A tryptophan sits just ahead of the active-site cysteines of Ectothiorhodospira thioredoxin, offering a broad aromatic face to an approaching protein. This thioredoxin is the target, and the binder is an antibody Fv.

Target sequence: MTDRSIDVVEADFEQEVLHSPQPVLVHFWASWCAPCTMITAILRKVTSADERDFKVVRVDTDANTSLLPRYEITGIPTLVIFKQGEVTARFVGAPSKSELMRFIDEHV

Starting design: VH: EVQLQESGPGLVKPSQSLSLTCTVTGYSKSKLVLENWLRQLPGNKLEWMGYIYYNGFTKYNPSLKRRISITRDTSKNQFFLQLNSVTTEDTATYYCARIEAFYGSKMDYWGQGTSVTVSS VL: DIQMTQTTSSLSASLGDRVTISCRASQDISNQLNWYQQKPDGTVKLLIYYASNLQSGVPSRFSGSGSGTDYSLTISNLDQDDIATYFCQQSSSSPWTFGGGTKLEIK

Backbone model:
């Protein structure tokens, strides 16, 4: 399970997200955000059990503040799907597991 | 509990600049906050003017481009609106509002509003 | 820009009634819709966010519903304190935009 879920800083965002050959689900989070912890846990289980070819990236919003205005991140948790370097879907808030699976099914 | 209060002159002459201050009091656990300015024009027309991120980056409504500036002074828990080259069309009630960026882009706290008239 | 339309500008009802206030977006906003209450003195309070989530401290007789382009705020068991103007606001695309408001009066 290499490279399915990684923490990315701004300097690596272009390579790991924009230039990824796979669809990328980016999770914008912060350590003070309790619902973000639940999202991380759900995504780890999904990537362990799901054979779909997509990549999960986590971006700490306290450490990577320049990405926030660039991608209009005005709330956390926020999930953003990138395909071929373009934003294709966005979910703002803390989805349930079923909502998250539906979001992935619809947009990945 | 977070509270916001607008202050500034209620009367501004055309072609001058409008300057308002929002003072924030109370405690918030969230580090990701967005401080907003809004106005209500005649006819119940609420307009989002822009925000400033907690780290200083700004986003503005394109309709106010080149006239608007939002800044902050973190040592005083204040943020500011400057609107240049005002006309009578800028007569409105001005609000400051804060998004605590926990679960979406929602304006959790609002100031009480301050009336500004642009008149010669 | 996304236009938000509240076709009913004024609404009169009796104490204890149920009312529904409608809001329509000019394009799909994917539930990124907030409702605000503005009291006659001008004070503004968030009621509903993300179309249907009740803000902390707001009575449960307020509820939100809808999806896509069509959204509603329902107020059950109207109370004197509900005299206000109600605004919808989209947060899907910058610039964020508001409906024209629906003024609720109690007769």
């Amino acid at each position: 399970m290499t490279d399915r879920s990684i923490d990315v800083v701004e300097a690596d965002f272009e390579q790991e997200v924009l230039h990824s050959p796979q669809p990328v689900l980016v999770h914008f989070w912060a350590s003070w955000c309790a619902p973000c912890t639940m999202i991380t846990a759900i995504l780890r289980k999904v990537t362990s059990a799901d054979e779909r070819d997509f990549k999960v990236v986590r971006v700490d919003t306290d450490a990577n503040t320049s990405l926030l205005p660039r991608y209009e991140i005005t709330g956390i948790p926020t999930l953003v799907i990138f395909k071929q370097g373009e934003v294709t879907a966005r979910f703002v808030g803390a989805p349930s597991k079923s909502e998250l699976m539906r979001f992935i099914d619809e947009h990945v | 509990e977070v509270q916001l209060q607008e202050s500034g002159p209620g009367l501004v002459k055309p072609s001058q600049s409008l300057s308002l201050t929002c003072t924030v009091t109370g405690y918030s656990k969230s580090k990701l906050v967005l401080e907003n300015w809004l106005r209500q024009l005649p006819g119940n027309k609420l307009e989002w003017m822009g925000y400033i991120y907690y780290n200083g980056f700004t986003k503005y409504n394109p309709s106010l481009k080149r006239r608007i500036s939002i800044t902050r002074d973190t040592s005083k828990n204040q943020f500011f609106l400057q609107l240049n080259s005002v006309t009578t069309e800028d007569t409105a009630t001005y609000y400051c509002a804060r998004i605590e960026a926990f679960y979406g882009s929602k304006m959790d706290y609002w100031g009480q509003g301050t009336s500004v008239t642009v008149s010669s | 820009d996304i236009q938000m339309t509240q076709t009913t500008s004024s609404l009169s009802a009796s104490l204890g009634d149920r009312v529904t206030i409608s809001c329509r977006a000019s394009q799909d906003i994917s539930n990124q819709l907030n409702w605000y209450q503005q009291k006659p003195d001008g004070t503004v309070k968030l009621l509903i966010y993300y179309a249907s989530n009740l803000q902390s401290g707001v009575p449960s007789r307020f509820s939100g519903s809808g999806s896509g382009t069509d959204y509603s705020l329902t107020i059950s068991n109207l109370d004197q304190d509900d005299i206000a103007t109600y605004f919808c606001q989209q947060s899907s695309s910058s610039p964020w935009t508001f409906g024209g408001g629906t003024k609720l009066e109690i007769k």

All structures and outcomes here are computed, and none has been checked by experiment. Numbering runs sequentially along each chain rather than following an antibody scheme. Binder residues are marked heavy or light, and unmarked residues belong to the target. Each design mutates the working design, the best found so far.

## Design 1: Charge and polarity

Heavy p.Lys31His (CDR-H1), heavy p.Ile99Glu (CDR-H3) and light p.Tyr50Phe (CDR-L2) are together predicted to be deleterious. They make the binder more negative and remove a hydroxyl. Neither this variant nor the starting design docks reliably, so contacts cannot explain the difference.

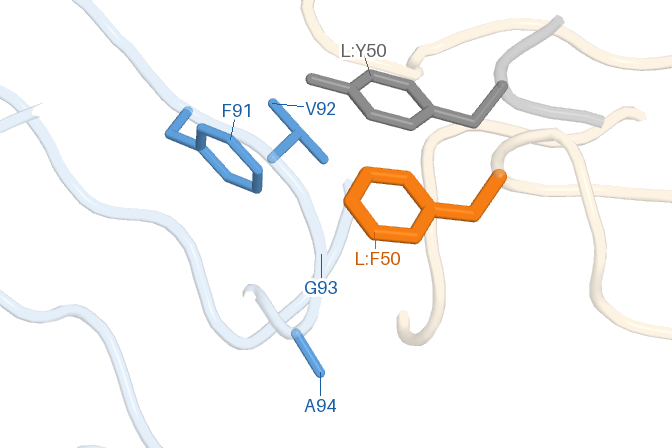
Light p.Tyr50Phe is shown near Phe91 and Ala94, with the old side chain gray, the new one orange and target residues blue. Dashes in these pictures mark polar contacts in a single prediction; the text counts only contacts that most of the models share.

## Design 2: A ring in CDR-H1

With heavy p.Leu32Phe, the antibody is predicted to bind more weakly. A rigid ring replaces a branched side chain, but its position against the target is uncertain.

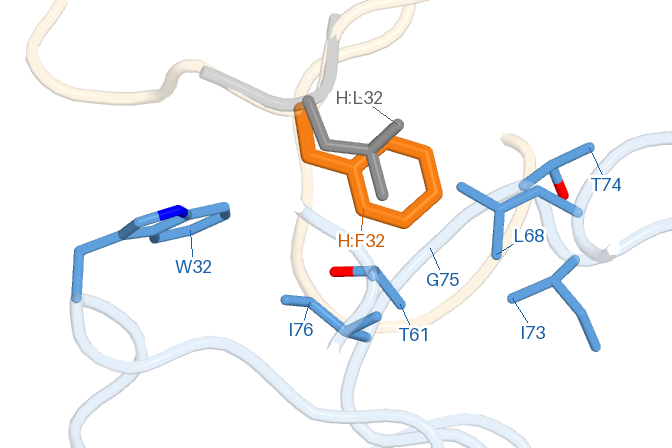
Heavy p.Leu32Phe appears with Trp32, Leu68 and Ile73.

## Design 3: Redistributing aromatics

Combining heavy p.Leu32Tyr with heavy p.Phe102Ile in CDR-H3 is expected to give a weaker binder. No dependable complex emerges. Both designs with a ring at heavy position 32 fare worse, although here the second mutation could be responsible.

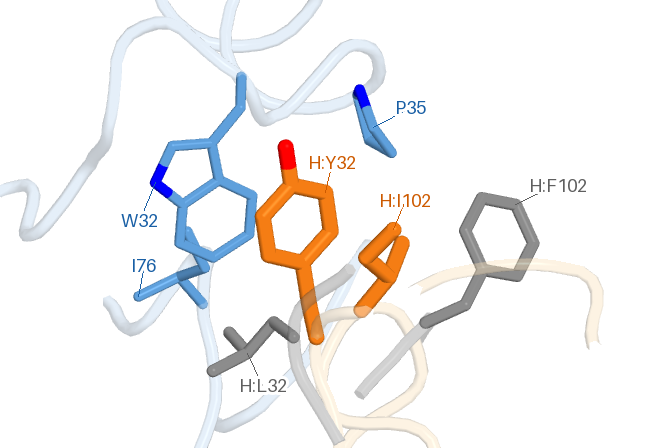
Heavy p.Leu32Tyr and p.Phe102Ile appear near Trp32, Pro35 and Ile76, with the old binder overlaid on the new pose.

## Design 4: Side-chain volume

Heavy p.Asn55Ser in CDR-H2, with heavy p.Ile99Ala and p.Gly104Leu in CDR-H3, is predicted to be deleterious. Replacing glycine restricts a loop's backbone, but without a trustworthy pose the cause stays open.

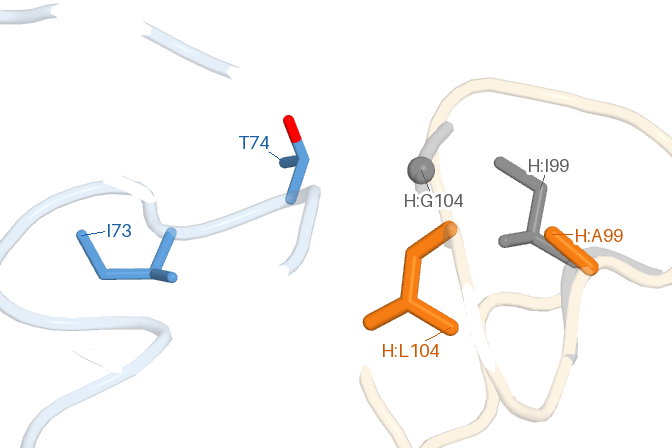
Heavy p.Gly104Leu and p.Ile99Ala appear with Ile73 and Thr74, the old binder superimposed on the new pose.

## Design 5: Nonpolar replacements

The variant carrying heavy p.Leu32Met, p.Tyr103Phe and p.Gly104Ile is predicted to bind more weakly. CDR-H3 becomes more hydrophobic, and the binding geometry remains unresolved.

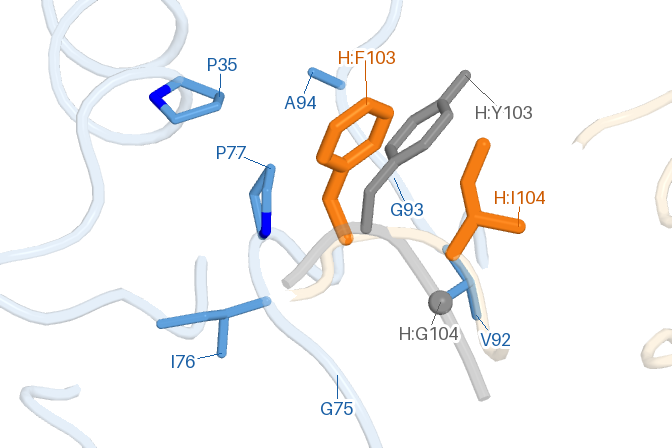
Heavy p.Tyr103Phe and p.Gly104Ile are drawn with Pro35, Ile76 and Gly93.

## Design 6: One change per chain

A weaker binder is expected from heavy p.Leu34His (CDR-H1) with light p.Tyr50Phe. One position gains polarity while the other loses it, and again there are no reliable contacts to interpret.

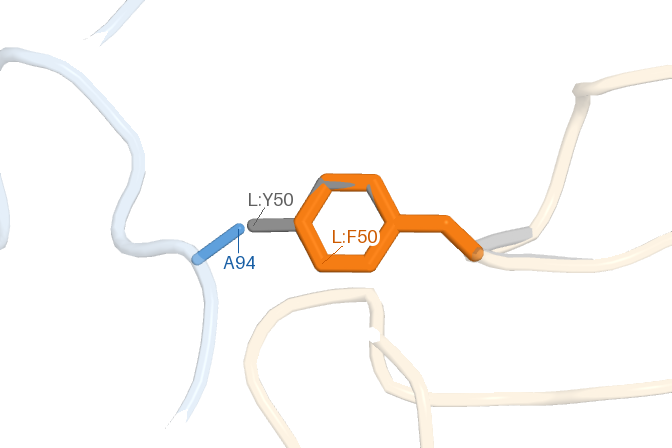
Light p.Tyr50Phe appears beside Ala94, with the old binder placed on the new pose.

## Design 7: Leucine in CDR-H2

Heavy p.Tyr53Leu alone is predicted to be deleterious. This suggests that the ring or its hydroxyl is useful, although the docking is too uncertain to show how. The starting sequence is still the working design.

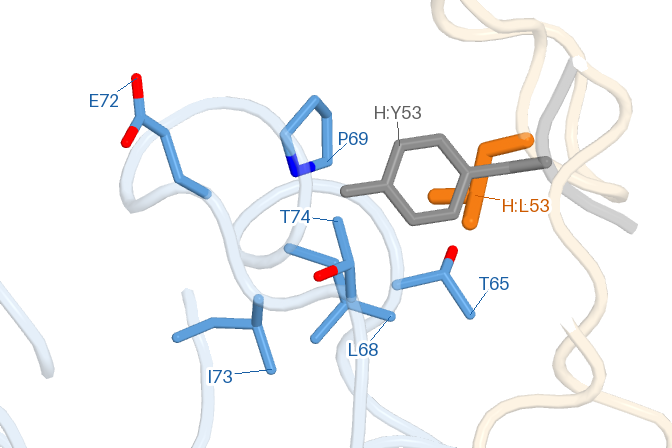
Heavy p.Tyr53Leu is shown with Leu68, Pro69 and Ile73.

## Design 8: Two tyrosines

With heavy p.Asn55Tyr and p.Phe102Tyr, the antibody is predicted to bind more tightly. It now adopts a well-defined pose. In CDR-H2, heavy Tyr55 rests against Thr65 and hydrogen-bonds to its backbone. In CDR-H3, heavy Tyr102 lies against Trp32, Cys33 and Pro35.

Tyrosine plausibly suits this exposed nonpolar patch because its ring can cover the surface while its hydroxyl tolerates water. The effects of the two mutations cannot be separated, and both enter the working design.

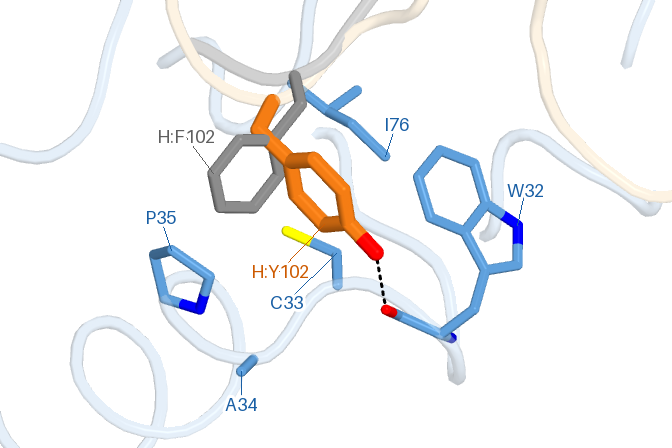
Heavy p.Phe102Tyr is drawn with Trp32, Cys33 and Pro35.

## Design 9: Proline, leucine and lysine

Heavy p.Lys31Pro, heavy p.Phe57Leu (CDR-H2) and light p.Gln32Lys (CDR-L1) are expected to make a far weaker binder. In the working design, heavy Lys31 grazes Trp32, heavy Phe57 covers Pro69 and light Gln32 meets Val92. The variant loses its defined pose. Proline may distort CDR-H1, or a charge may sit poorly beside Val92, but neither possibility is tested alone.

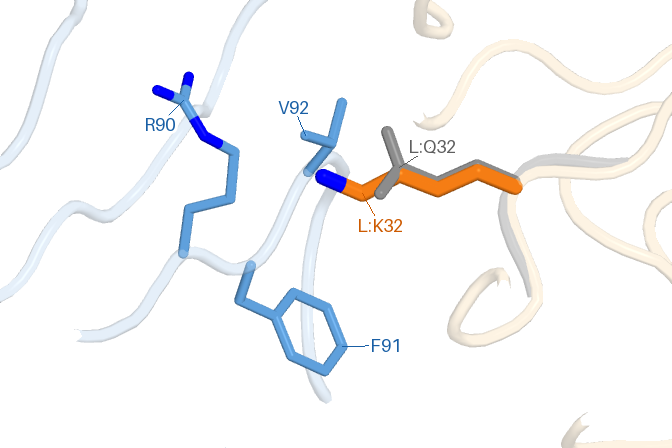
Light p.Gln32Lys appears near Arg90, Phe91 and Val92, with the variant overlaid on the earlier pose.

## Design 10: Aspartate, leucine and methionine

Together, heavy p.Tyr53Asp, heavy p.Tyr102Leu and light p.Gln32Met are predicted to be strongly deleterious. Heavy Tyr53 normally presses against Leu68 and Pro69 and hydrogen-bonds to the Ile73 backbone, tasks for which aspartate is probably too short and too polar. Leucine also removes the ring facing Trp32. The variant cannot be placed reliably and is set aside.

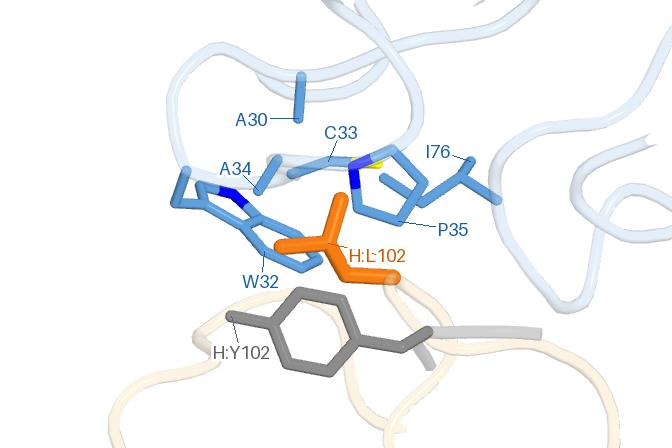
Heavy p.Tyr102Leu appears with Trp32 and Pro35, the variant superimposed on the earlier pose.

## Design 11: An amide and two phenyl rings

The design with heavy p.Leu34Asn, p.Tyr51Phe (CDR-H2) and p.Tyr103Phe is predicted to bind much more weakly. Beforehand, heavy Leu34 and heavy Tyr51 both touch Thr74, while heavy Tyr103 contacts Gly93 and Ala94 and forms a backbone-to-backbone hydrogen bond with Ile76.

No credible pose survives. Phenylalanine could make the same backbone bond, so the missing hydroxyls or altered packing at Thr74 are likelier causes.

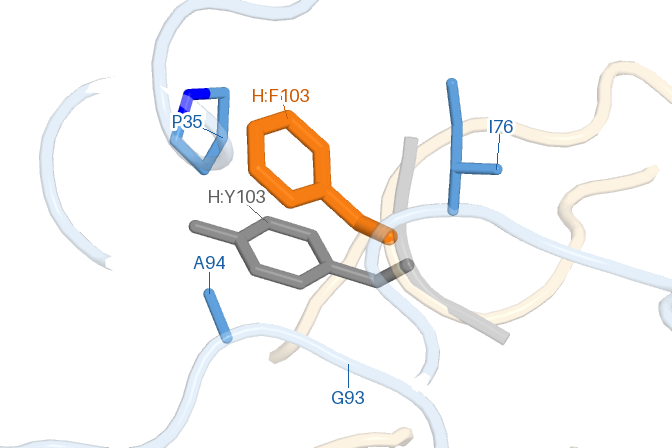
Heavy p.Tyr103Phe is shown with Pro35, Ile76, Gly93 and Ala94.

## Design 12: Resizing three side chains

Heavy p.Ser30Ala, p.Phe57Ser and p.Ala101Met, one in each heavy CDR, are predicted to be beneficial. Where heavy Ala101 only brushes the target, methionine packs against Thr74 and Gly75, and its backbone hydrogen-bonds to that of Ile76. Heavy Ser57 keeps the Pro69 contact, and heavy Ala30 gives up a marginal one with Trp32.

Elsewhere, heavy Gly104 gains a backbone bond to Ile76, heavy Lys59 reaches Glu72 and light Ser30 meets Phe91, while heavy Tyr103 leaves Gly93. The longer methionine may seat CDR-H3 more fully, but the gain belongs to the set, and all three are carried forward.

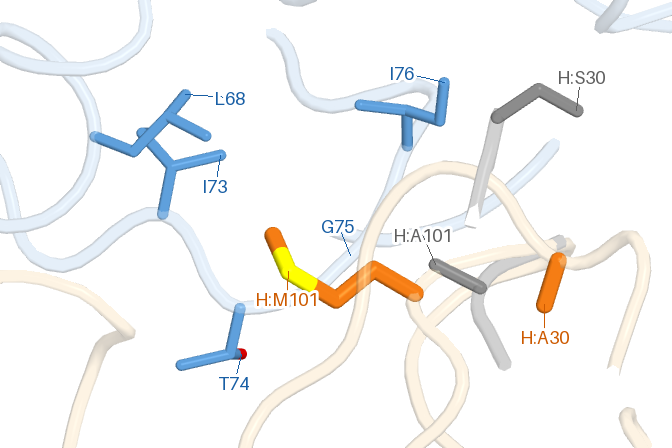
Heavy p.Ala101Met and p.Ser30Ala are drawn with Thr74, Gly75 and Ile76.

## Design 13: Revisiting heavy position 55

Heavy p.Tyr55Asn restores the original residue and is expected to give a stronger binder. By this stage the tyrosine only skims Thr65, and asparagine makes an equally faint contact with Pro69. Its neighbor, heavy Tyr54, now settles against Thr65 and hydrogen-bonds to the backbones of Thr65 and Ser66. The smaller residue probably gives that neighbor room. The reversion joins the working design.

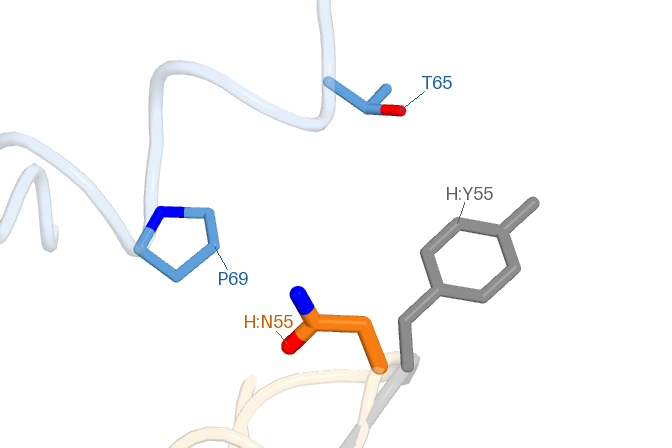
Heavy p.Tyr55Asn appears with Thr65 and Pro69.

## Design 14: Adjacent positions in CDR-H2

With heavy p.Tyr53Lys and p.Tyr54His, the antibody is predicted to bind far more weakly. The two tyrosines pack against Thr65, Leu68 and Pro69 and supply hydrogen bonds to Thr65, Ser66 and Ile73. Without them, the docking becomes uncertain. Flexible, charged lysine and the shorter histidine presumably cannot reproduce that combination of surface and reach.

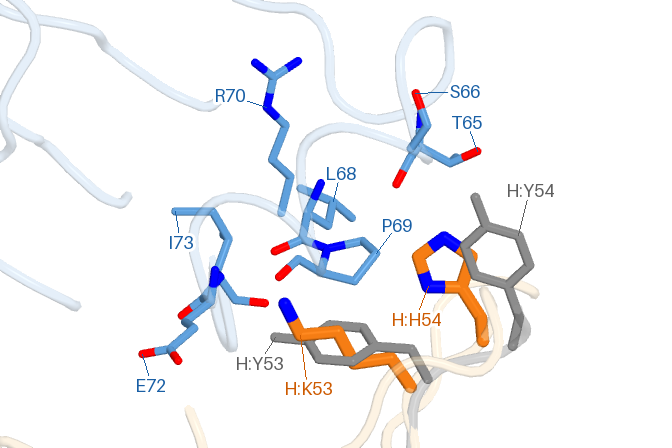
Heavy p.Tyr53Lys and p.Tyr54His appear near Thr65, Pro69 and Ile73, with the variant placed on the earlier pose.

## Design 15: Rings and charges

Heavy p.Lys31Tyr, p.Tyr54Phe and p.Tyr102Asp are jointly predicted to be deleterious. Heavy Tyr31 only grazes Trp32, where lysine packed, and heavy Phe54 contacts Thr65 and Leu68 without the former hydrogen bonds. Heavy Asp102 trades packing on Trp32, Cys33 and Pro35 for glancing contacts.

Heavy Leu32 also leaves Trp32, and heavy Met101 and heavy Tyr103 lose their backbone bonds to Ile76. New hydrogen bonds from light Asn31 and light Tyr50 to Glu99 apparently do not compensate, and the working design stands.

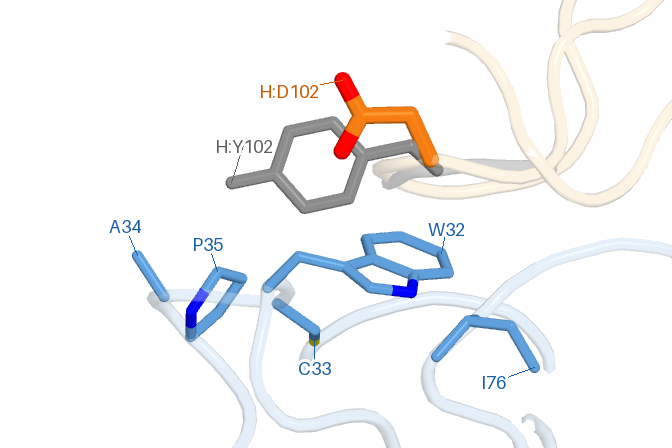
Heavy p.Tyr102Asp is shown with Trp32, Pro35 and Ile76.

## Design 16: Two lysines and a tryptophan

The combination of heavy p.Lys59Tyr (CDR-H2), heavy p.Lys106Pro (CDR-H3) and light p.Trp96Asn (CDR-L3) is predicted to bind more tightly. Heavy Tyr59 forfeits the lysine's salt bridge to Glu72, but still lies against that residue and hydrogen-bonds to the Pro69 backbone. Heavy Tyr51 and heavy Tyr53 also close in on Glu72, the former with a hydrogen bond.

Light Asn96 loses the tryptophan's contact with Thr74, and the bond from heavy Tyr54 to Ser66 disappears, along with some packing on Leu68 and Ile73. Heavy position 106 has no persistent target contact before or after, so any effect of proline is probably on loop shape. The tyrosine cluster may outweigh the losses, though no mutation is isolated. All three are kept.

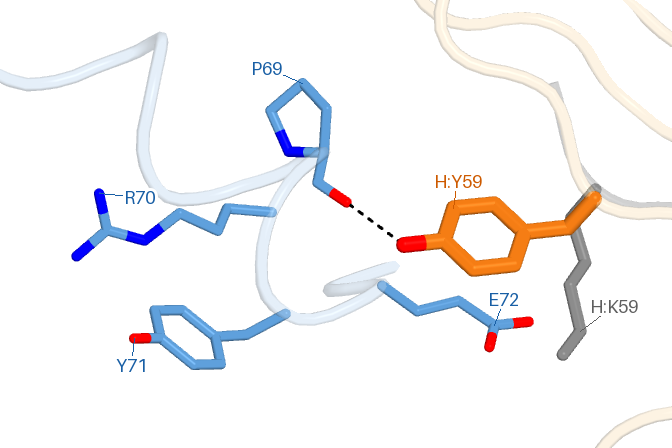
Heavy p.Lys59Tyr is drawn with Pro69 and Glu72.

## The resulting interface

Design 16 is the best overall, with a confidently modelled interface and much tighter predicted binding than the start. It carries heavy p.Ser30Ala, p.Phe57Ser, p.Lys59Tyr, p.Ala101Met, p.Phe102Tyr and p.Lys106Pro, plus light p.Trp96Asn.

Final design: VH: EVQLQESGPGLVKPSQSLSLTCTVTGYSKAKLVLENWLRQLPGNKLEWMGYIYYNGSTYYNPSLKRRISITRDTSKNQFFLQLNSVTTEDTATYYCARIEMYYGSPMDYWGQGTSVTVSS VL: DIQMTQTTSSLSASLGDRVTISCRASQDISNQLNWYQQKPDGTVKLLIYYASNLQSGVPSRFSGSGSGTDYSLTISNLDQDDIATYFCQQSSSSPNTFGGGTKLEIK

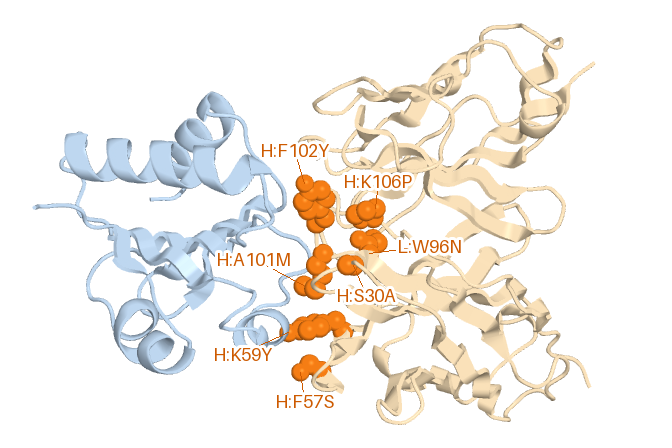
The whole complex is shown with the target pale blue, the binder pale orange and side chains that differ from the start as orange spheres.

The predictions favor a CDR-H3 that pairs its backbone with Ile76, with methionine at heavy 101 against Leu68 and Thr74, tyrosine at heavy 102 on Trp32, and tyrosine at heavy 103 on Pro35 and Pro77. They also favor tyrosines at heavy 51, 53, 54 and 59, which combine packing with hydrogen bonds along the stretch from Thr65 to Thr74, beside a compact residue at heavy 55. Heavy Lys31 and heavy Leu34 add contacts with Trp32 and Thr74, while the light chain covers Phe91 through Ala94.

The changes to avoid, judged mostly from combined mutations, are aliphatic or charged replacements at heavy 53 and 102, rings at heavy 32, bulk at heavy 104 and removal of hydroxyls from the interface tyrosines. In these models, the target can spare a salt bridge at Glu72, and it chiefly rewards close packing joined to hydrogen bonds with its backbone.